# Designing a minibinder against a Neisseriales antitoxin

The target is the antitoxin component (TIGR02293 family) of a toxin-antitoxin system from Neisseriales.

Target sequence: MTGTVFRRGTTHRTPARAARYTRLSKLIGHSVHSDLDVATCVAQGVEPILIDHLTREGLTRKELEFVIPARTLAHRIARKESLSRDESERGVRIANLLVLAEQVLGGAQAATDWLRHPLVRFGGATPLETARTEQGARLVENLLTQIDEGYFA

Starting binder: MAESESDESRRRELRREAARLYREAFSKAKMNDENEKLFDEALDLLTDDEDLEEAARILARLIASQ

Here is the predicted structure of the unmutated complex.
């Protein structure tokens, strides 16, 4: 039984999508079950632990500098402050792309390798570099969806 | 051009195979200048849904050449 779908091929939350929110929750350190939950977390400010979790997944502090500079992160930790809204938005954006890449490519190493691989379609920039803007991150997300084909169609 | 249900099913299978080959090629192929161009061409064919058989052939060749 396909649950409460309203037609053949209708949309409903898939196990893969639920798994991504579960992984995202662990990275953020706060439970999220929907895009609205994620937006709420960003608006309130996420905890600095997000940066540690992203590095444990294989990203470097240098790669995450655009999210929050190292000195600023240290001050946030020392003062027990959340990230700013803008810092949270950039960090969660990368976390979301990392989780999606891990799911599509089959692991953390493959995901980070791909995110570091320059692509002609991005003008020679890597997906990770392209994702430094919200518009670029949408391009990366769409591309990951296209190479996943069987999970989102 | 209109497609039948059988043709749509075949296209979906080809897309799935090309996407799988893309993921495999990325993990296995050495990315010298020539292979990078072929890899990017195959990605464009896959994402534009233009010639999925050619995308798959390029990717399979990249995998096999290792």
């Amino acid at each position: 039984m396909t649950g409460t779908v309203f037609r053949r091929g209708t949309t409903h939350r898939t196990p893969a999508r639920a798994a991504r929110y579960t992984r995202l929750s662990k990275l953020i350190g706060h439970s999220v079950h929907s895009d609205l939950d994620v937006a709420t977390c960003v608006a309130q400010g996420v905890e600095p632990i997000l940066i540690d979790h992203l590095t444990r997944e294989g990203l470097t502090r240098k790669e995450l500098e655009f999210v929050i500079p190292a000195r600023t992160l240290a001050h946030r930790i020392a003062r027990k402050e959340s990230l700013s809204r803008d810092e949270s938005e950039r960090g969660v954006r990368i976390a979301n792309l990392l989780v999606l890449a891990e799911q599509v490519l089959g692991g953390a190493q493959a995901a980070t390798d791909w995110l570091r691989h320059p692509l002609v379609r991005f003008g020679g920039a890597t997906p990770l570099e392209t994702a430094r803007t919200e518009q670029g991150a949408r391009l990366v997300e769409n591309l990951l969806t296209q190479i996943d084909e069987g999970y989102f169609a | 051009m209109a497609e039948s249900e059988s043709d749509e099913s075949r296209r979906r299978e080809l897309r799935r195979e090309a996407a799988r080959l893309y993921r495999e090629a990325f993990s296995k192929a050495k990315m010298n200048d020539e292979n990078e161009k072929l890899f990017d061409e195959a990605l464009d064919l896959l994402t534009d849904d233009e010639d999925l058989e050619e995308a798959a052939r390029i990717l399979a060749r990249l995998i096999a050449s290792q």

All structures and binding outcomes here are computed predictions, and none has been measured in an experiment.

## Step 1

What does R15K/R23M/F26N, in helix 1, do to the starting binder, our first template?

Prediction: The replacements are harmless together, and the template stays. Binder Lys15 reaches target Gly150. Binder Met23 keeps target Val104 and adds Tyr151, but loses Leu105 and the hydrogen bond to the Ile147 backbone. Binder Asn26 trades packing on target Asp113 and His117 for a hydrogen bond to the Ala110 backbone. Gains and losses may cancel.

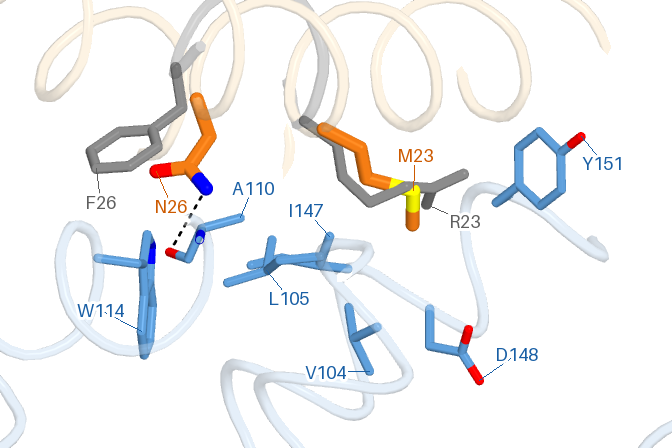
R23M/F26N near target Val104, Ala110, Trp114 and Tyr151, with old side chains gray, new ones orange and target residues blue. These views use one predicted model apiece and draw its polar contacts as dashes; a bond that most other predictions lack is treated as absent in the text.

## Step 2

How does R15H fare alone?

Prediction: The modelled interface improves, and this variant becomes the template. Binder Arg15 has no stable partner, whereas His15 hydrogen-bonds to the backbone of target Gln146 and lies against Tyr151. A compact polar ring seems to suit this spot better than a long, flexible chain. Binder Arg12 also gains target Phe152, although binder Arg23 loses its bond to the target's Ile147 backbone.

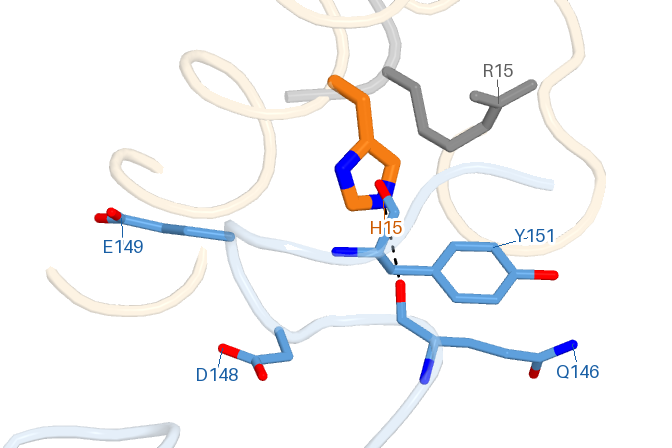
R15H beside target Gln146 and Tyr151.

## Step 3

What follows from R20I/R23E/L46F, across helices 1 and 2?

Prediction: The variant comes out far behind, and the binder cannot be placed reliably. In the template, Arg23 forms a salt bridge with target Glu149, binder Arg20 grazes that same residue, and binder Leu46 rests on target Ile147. Removing both arginines and adding an acid could turn attraction into repulsion, though the bulkier phenylalanine may contribute.

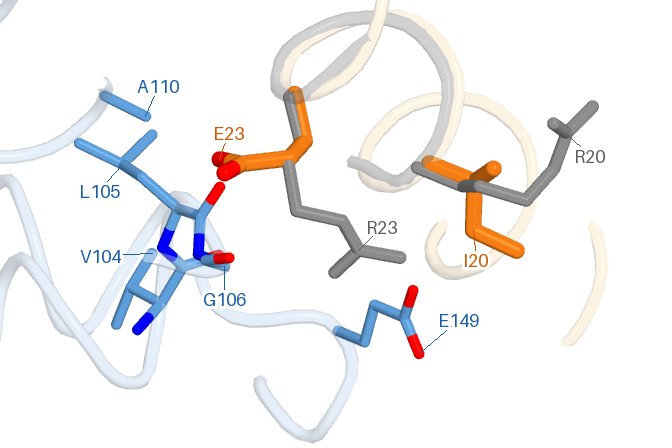
R20I/R23E overlaid on the template's pose, near target Leu105 and Glu149.

## Step 4

What happens with R12M/H15W/M31Q, in helix 1 and the following loop?

Prediction: Modelled affinity decreases sharply, leaving no dependable pose. The template's Arg12, His15 and Met31 lie against target Phe152, Tyr151 and His117, respectively. Tryptophan may be too large to reproduce histidine's bond to target Gln146, but its effect cannot be separated from the others.

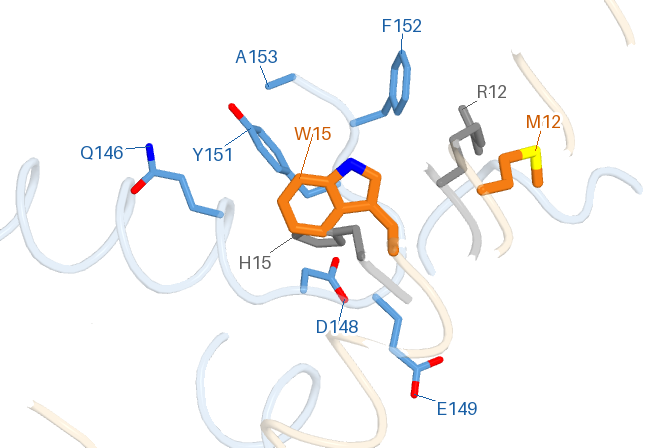
R12M/H15W overlaid on the template's pose, near target Gln146, Tyr151 and Phe152.

## Step 5

How does A19V/F26Y/E36Y, which enlarges side chains on helices 1 and 2, compare?

Prediction: The modelled interface deteriorates greatly. Binder residue 19 switches from target Glu149 to Ile147, binder Tyr26 keeps phenylalanine's partners, and binder Tyr36 adds target Pro118 and a backbone hydrogen bond with His117. However, binder His15 loses target Gln146 and Tyr151, and binder Arg23 loses its salt bridge. These losses plausibly outweigh the gains.

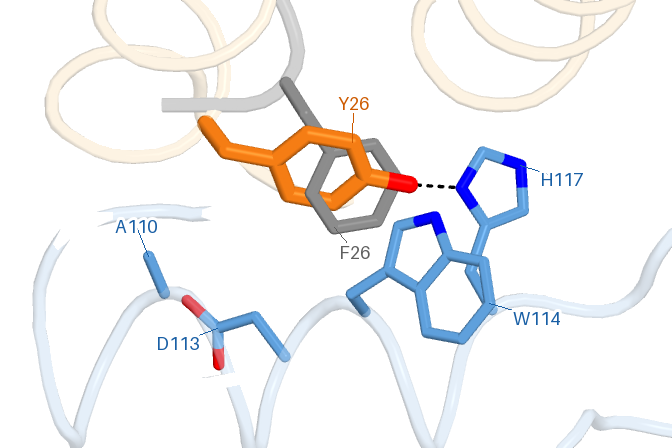
F26Y among target Asp113, Trp114 and His117.

## Step 6

Does lengthening an acidic side chain in helix 2, D40E, matter?

Prediction: The replacement is expected to be harmless, but the template stays. Binder Glu40 touches target Val120 just as aspartate does. The pose shifts, with binder His15 gaining bonds to the backbones of target Ile147 and Gly150 while leaving Tyr151, apparently an even exchange.

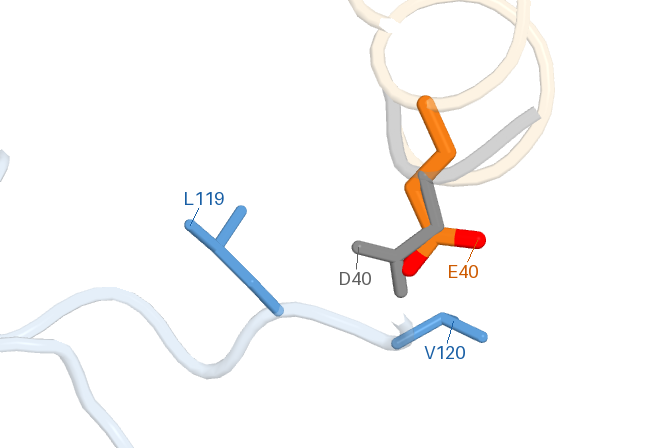
D40E beside target Leu119 and Val120.

## Step 7

What does H15R/K37R/R57E, one replacement per helix, do?

Prediction: Computed affinity decreases steeply. Returning binder position 15 to arginine removes its hold on target Gln146 and Tyr151, while binder positions 37 and 57 have no lasting target contact before or after. Undoing step 2 is a likely cause, although the charge reversal at 57 could add to it.

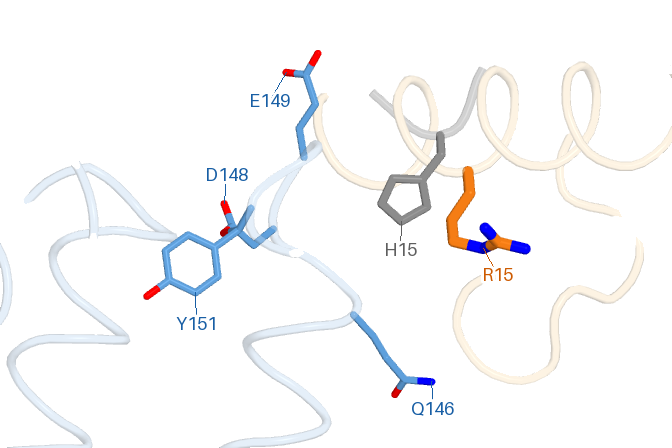
H15R near target Gln146 and Tyr151.

## Step 8

How does the hydrophobic replacement E36L in helix 2 fare?

Prediction: It is expected to be very harmful. Binder Leu36 still touches target His117, but leucine cannot offer the side-chain hydrogen bond that glutamate makes there in the starting design. Binder Arg23 also loses its salt bridge to target Glu149. With tyrosine also part of a losing variant, this site may prefer an acid.

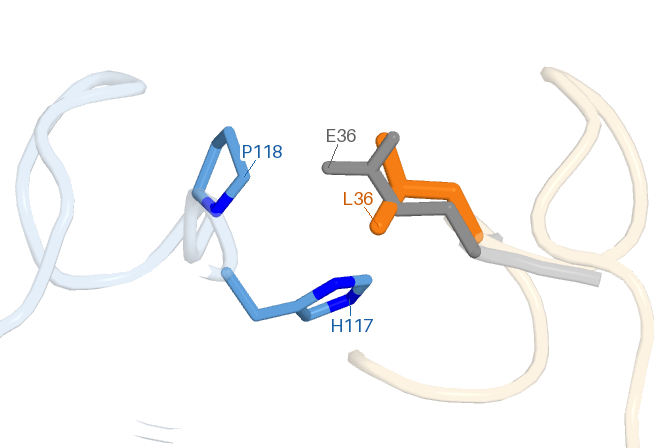
E36L beside target His117 and Pro118.

## Step 9

What if helix 2 takes an aromatic ring through D40Y?

Prediction: The design falls far behind the template. Binder Tyr40 leaves target Val120 to lie on Pro118 and Leu119, hydrogen-bonding to the Pro118 backbone. Since glutamate is tolerated, the Val120 contact or the negative charge may matter, but the contacts alone do not explain so large a drop.

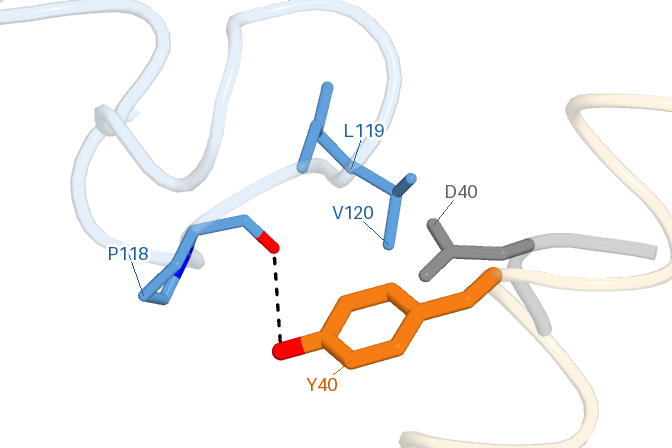
D40Y near target Pro118, Leu119 and Val120.

## Step 10

What is the combined effect of A19S/M31F/D40E?

Prediction: Modelled affinity is essentially unchanged, so the template stays. Binder Ser19 and Glu40 hydrogen-bond to the backbones of target Ile147 and Val120, respectively, and binder Phe31 takes over methionine's contact with target His117. Possibly offsetting this, binder His15 loses target Tyr151 and binder Arg23 its salt bridge.

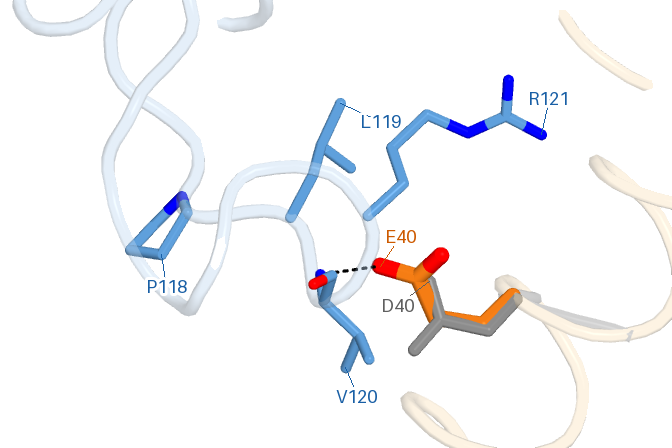
D40E near target Leu119 and Val120, with the old binder overlaid on the new pose.

## Step 11

How does A19S/A29R/L59F, spanning helix 1, the loop and helix 3, compare?

Prediction: The modelled interface deteriorates. Binder Ser19 again bonds to target Ile147, binder Arg29 only brushes target Asp113 and His117, and binder Phe59 finds no steady partner. Meanwhile, binder Leu43 slips from target Leu119 and Leu143 to Ile147. That lost hydrophobic packing may explain the difference from step 10.

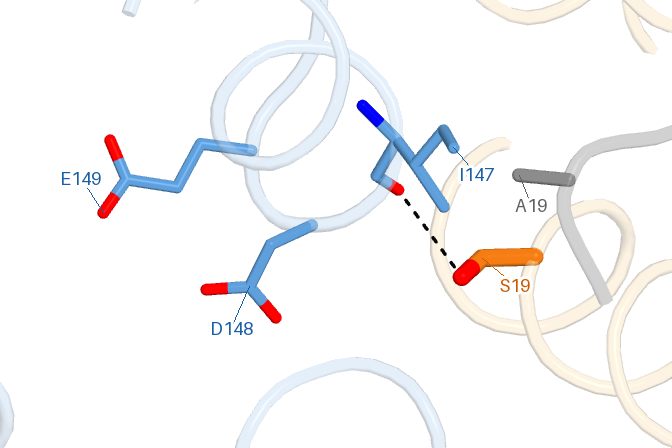
A19S beside target Ile147, Asp148 and Glu149.

## Step 12

What comes of R20Y/F26Q/L43D, in helices 1 and 2?

Prediction: The combination is expected to be severely harmful, and no trustworthy pose emerges. The template's Phe26 covers target Asp113, Trp114 and His117, while its Leu43 sits against target Leu119 and Leu143. Burying aspartate among leucines is probably costly. Position 26 accepts a polar residue in step 1, making L43D the stronger suspect, though no replacement is isolated.

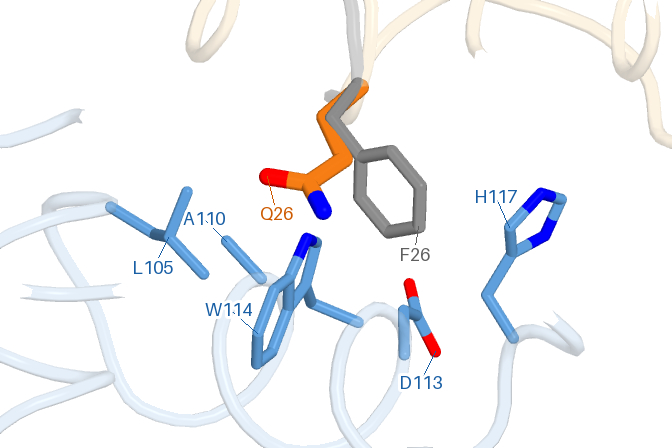
F26Q overlaid on the template's pose, near target Asp113, Trp114 and His117.

## Step 13

What comes of K37A/D40E/L52F, in helices 2 and 3?

Prediction: Computed affinity increases, and all three replacements join His15 in the template. Binder Phe52 reaches target Phe152, which leucine does not, and binder Arg11 meets the same ring. Binder Glu40 adds target Leu119 and a hydrogen bond to the Val120 backbone, while binder position 37 remains without a partner. Aromatic packing is an attractive explanation because D40E alone is neutral, but the replacements may act together.

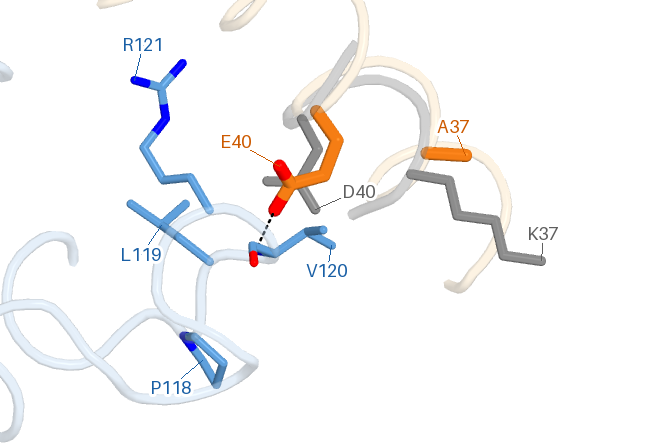
K37A/D40E with target Leu119, Val120 and Arg121.

## Step 14

How does the template respond to R23H in helix 1?

Prediction: Its modelled interface deteriorates markedly. Binder His23 stays on target Leu105 and bonds to its backbone, but the salt bridge to target Glu149 disappears. Binder Arg11 and Arg12 also leave target Phe152. Short, mostly neutral histidine may fail to hold helix 1 in this arrangement, although methionine is tolerated in step 1, where the template lacks that bridge.

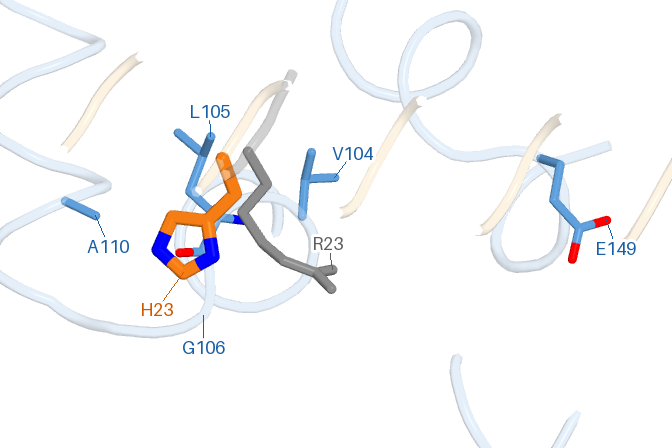
R23H near target Leu105 and Glu149.

## Step 15

What does D44P do within helix 2?

Prediction: A large decrease in modelled affinity results. Binder Asp44 forms a salt bridge with target Arg121, whereas proline makes no stable contact. Proline also lacks the backbone NH that helical hydrogen bonding needs, so lost charge and a distorted helix could both contribute.

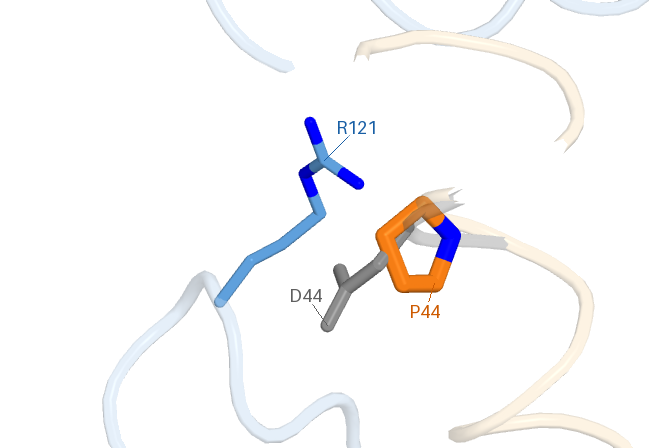
D44P beside target Arg121.

## Step 16

Where does R10Q/T47V/S65E, touching all three helices, leave the design?

Prediction: It comes out far behind, in a shifted pose. Binder Thr47 hydrogen-bonds to target Arg121 and touches Gln146. Valine, similar in size but lacking the hydroxyl, does neither. Binder positions 10 and 65 have no regular partners either way, which points to T47V without proving it responsible.

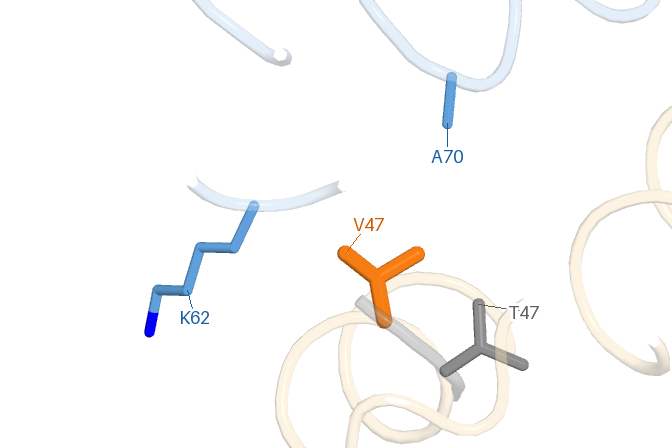
T47V with target Lys62 and Ala70, the old binder overlaid on the new pose.

## Step 17

How does T47V/D49G/E54A, in helices 2 and 3, fare?

Prediction: These replacements are expected to be highly harmful, and the binder's placement becomes uncertain. The hydroxyl that bonds to target Arg121 is again missing. Binder Asp49 and Glu54 have no steady target contacts in the template, but glycine at 49 could loosen helix 2.

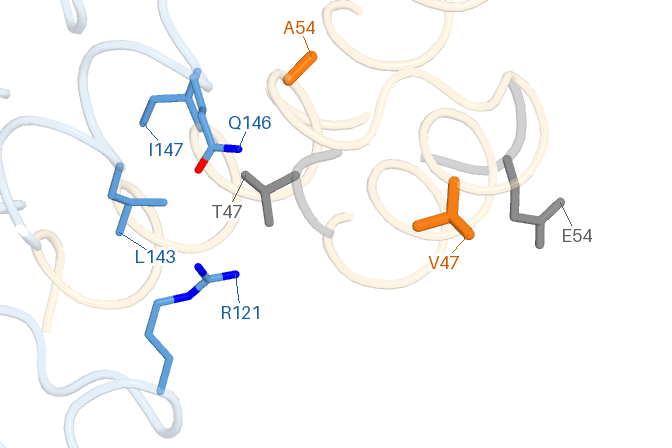
T47V/E54A overlaid on the template's pose, with target Arg121 and Gln146.

## Step 18

What is the effect of R57A alone, in helix 3?

Prediction: Modelled affinity decreases. Neither side chain engages the target, yet binder Arg11 loses target Phe152 and binder His15 loses target Tyr151. Direct contacts do not explain this. Binder Arg57 may support the fold or charge balance, which would also fit step 7.

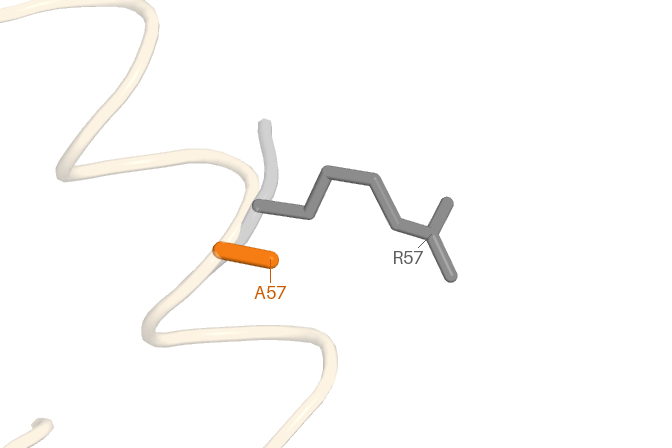
R57A, with no target residue near enough to draw.

## Step 19

What happens with K30P/A42G/T47V, in the loop and helix 2?

Prediction: The variant lands far behind, without a reliable pose. Binder Lys30 and Ala42 do not engage the target in the template, but proline and glycine could disturb the backbone. Every variant carrying T47V fares badly, suggesting that the bond to target Arg121 matters, although this replacement never appears alone.

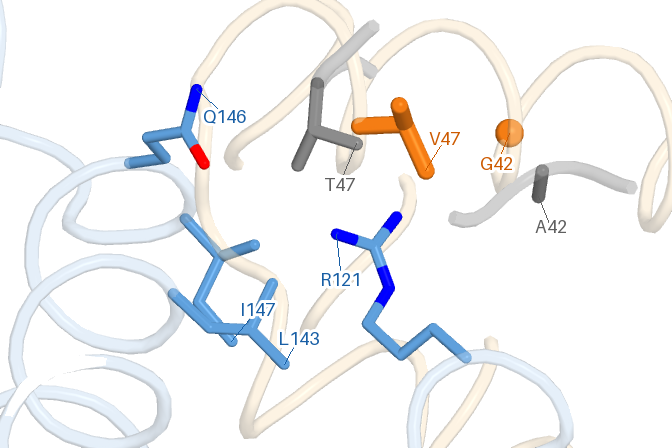
A42G/T47V overlaid on the template's pose, with target Arg121, Leu143 and Gln146.

## What this target wants

The best design is the template from step 13, carrying R15H/K37A/D40E/L52F. It comes out far ahead of the start in the prediction, with a confidently modelled interface.

Final binder: MAESESDESRRRELHREAARLYREAFSKAKMNDENEALFEEALDLLTDDEDFEEAARILARLIASQ

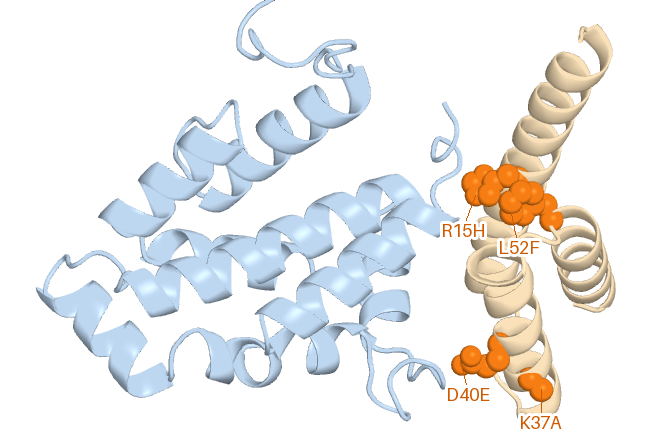
The final complex, with the target pale blue, the binder pale orange and side chains that differ from the start as orange spheres.

On helix 1, the predictions favor histidine at 15, the only replacement that helps in isolation, against target Gln146, Tyr151 and Phe152. They also favor binder Arg23 opposite target Glu149. Binder Tyr22 and Phe26 supply rings around target Trp114, while binder Leu43 and Leu46 cover the hydrophobic patch of target Leu119, Leu143 and Ile147. Binder Phe52 may help by joining Arg11 and Arg12 around target Phe152.

Along helix 2, the predictions favor glutamate at 36 for target His117, an acid at 40 beside target Val120, and aspartate at 44 with, probably, threonine at 47 for target Arg121.

They disfavor histidine at binder position 23, leucine at 36, tyrosine at 40, proline at 44 and alanine at 57. Less certainly, they also disfavor acids at 23 or 43 and glycine in helix 2. A new hydrogen bond is no guarantee of higher predicted affinity when it comes at the expense of existing packing or charge pairs.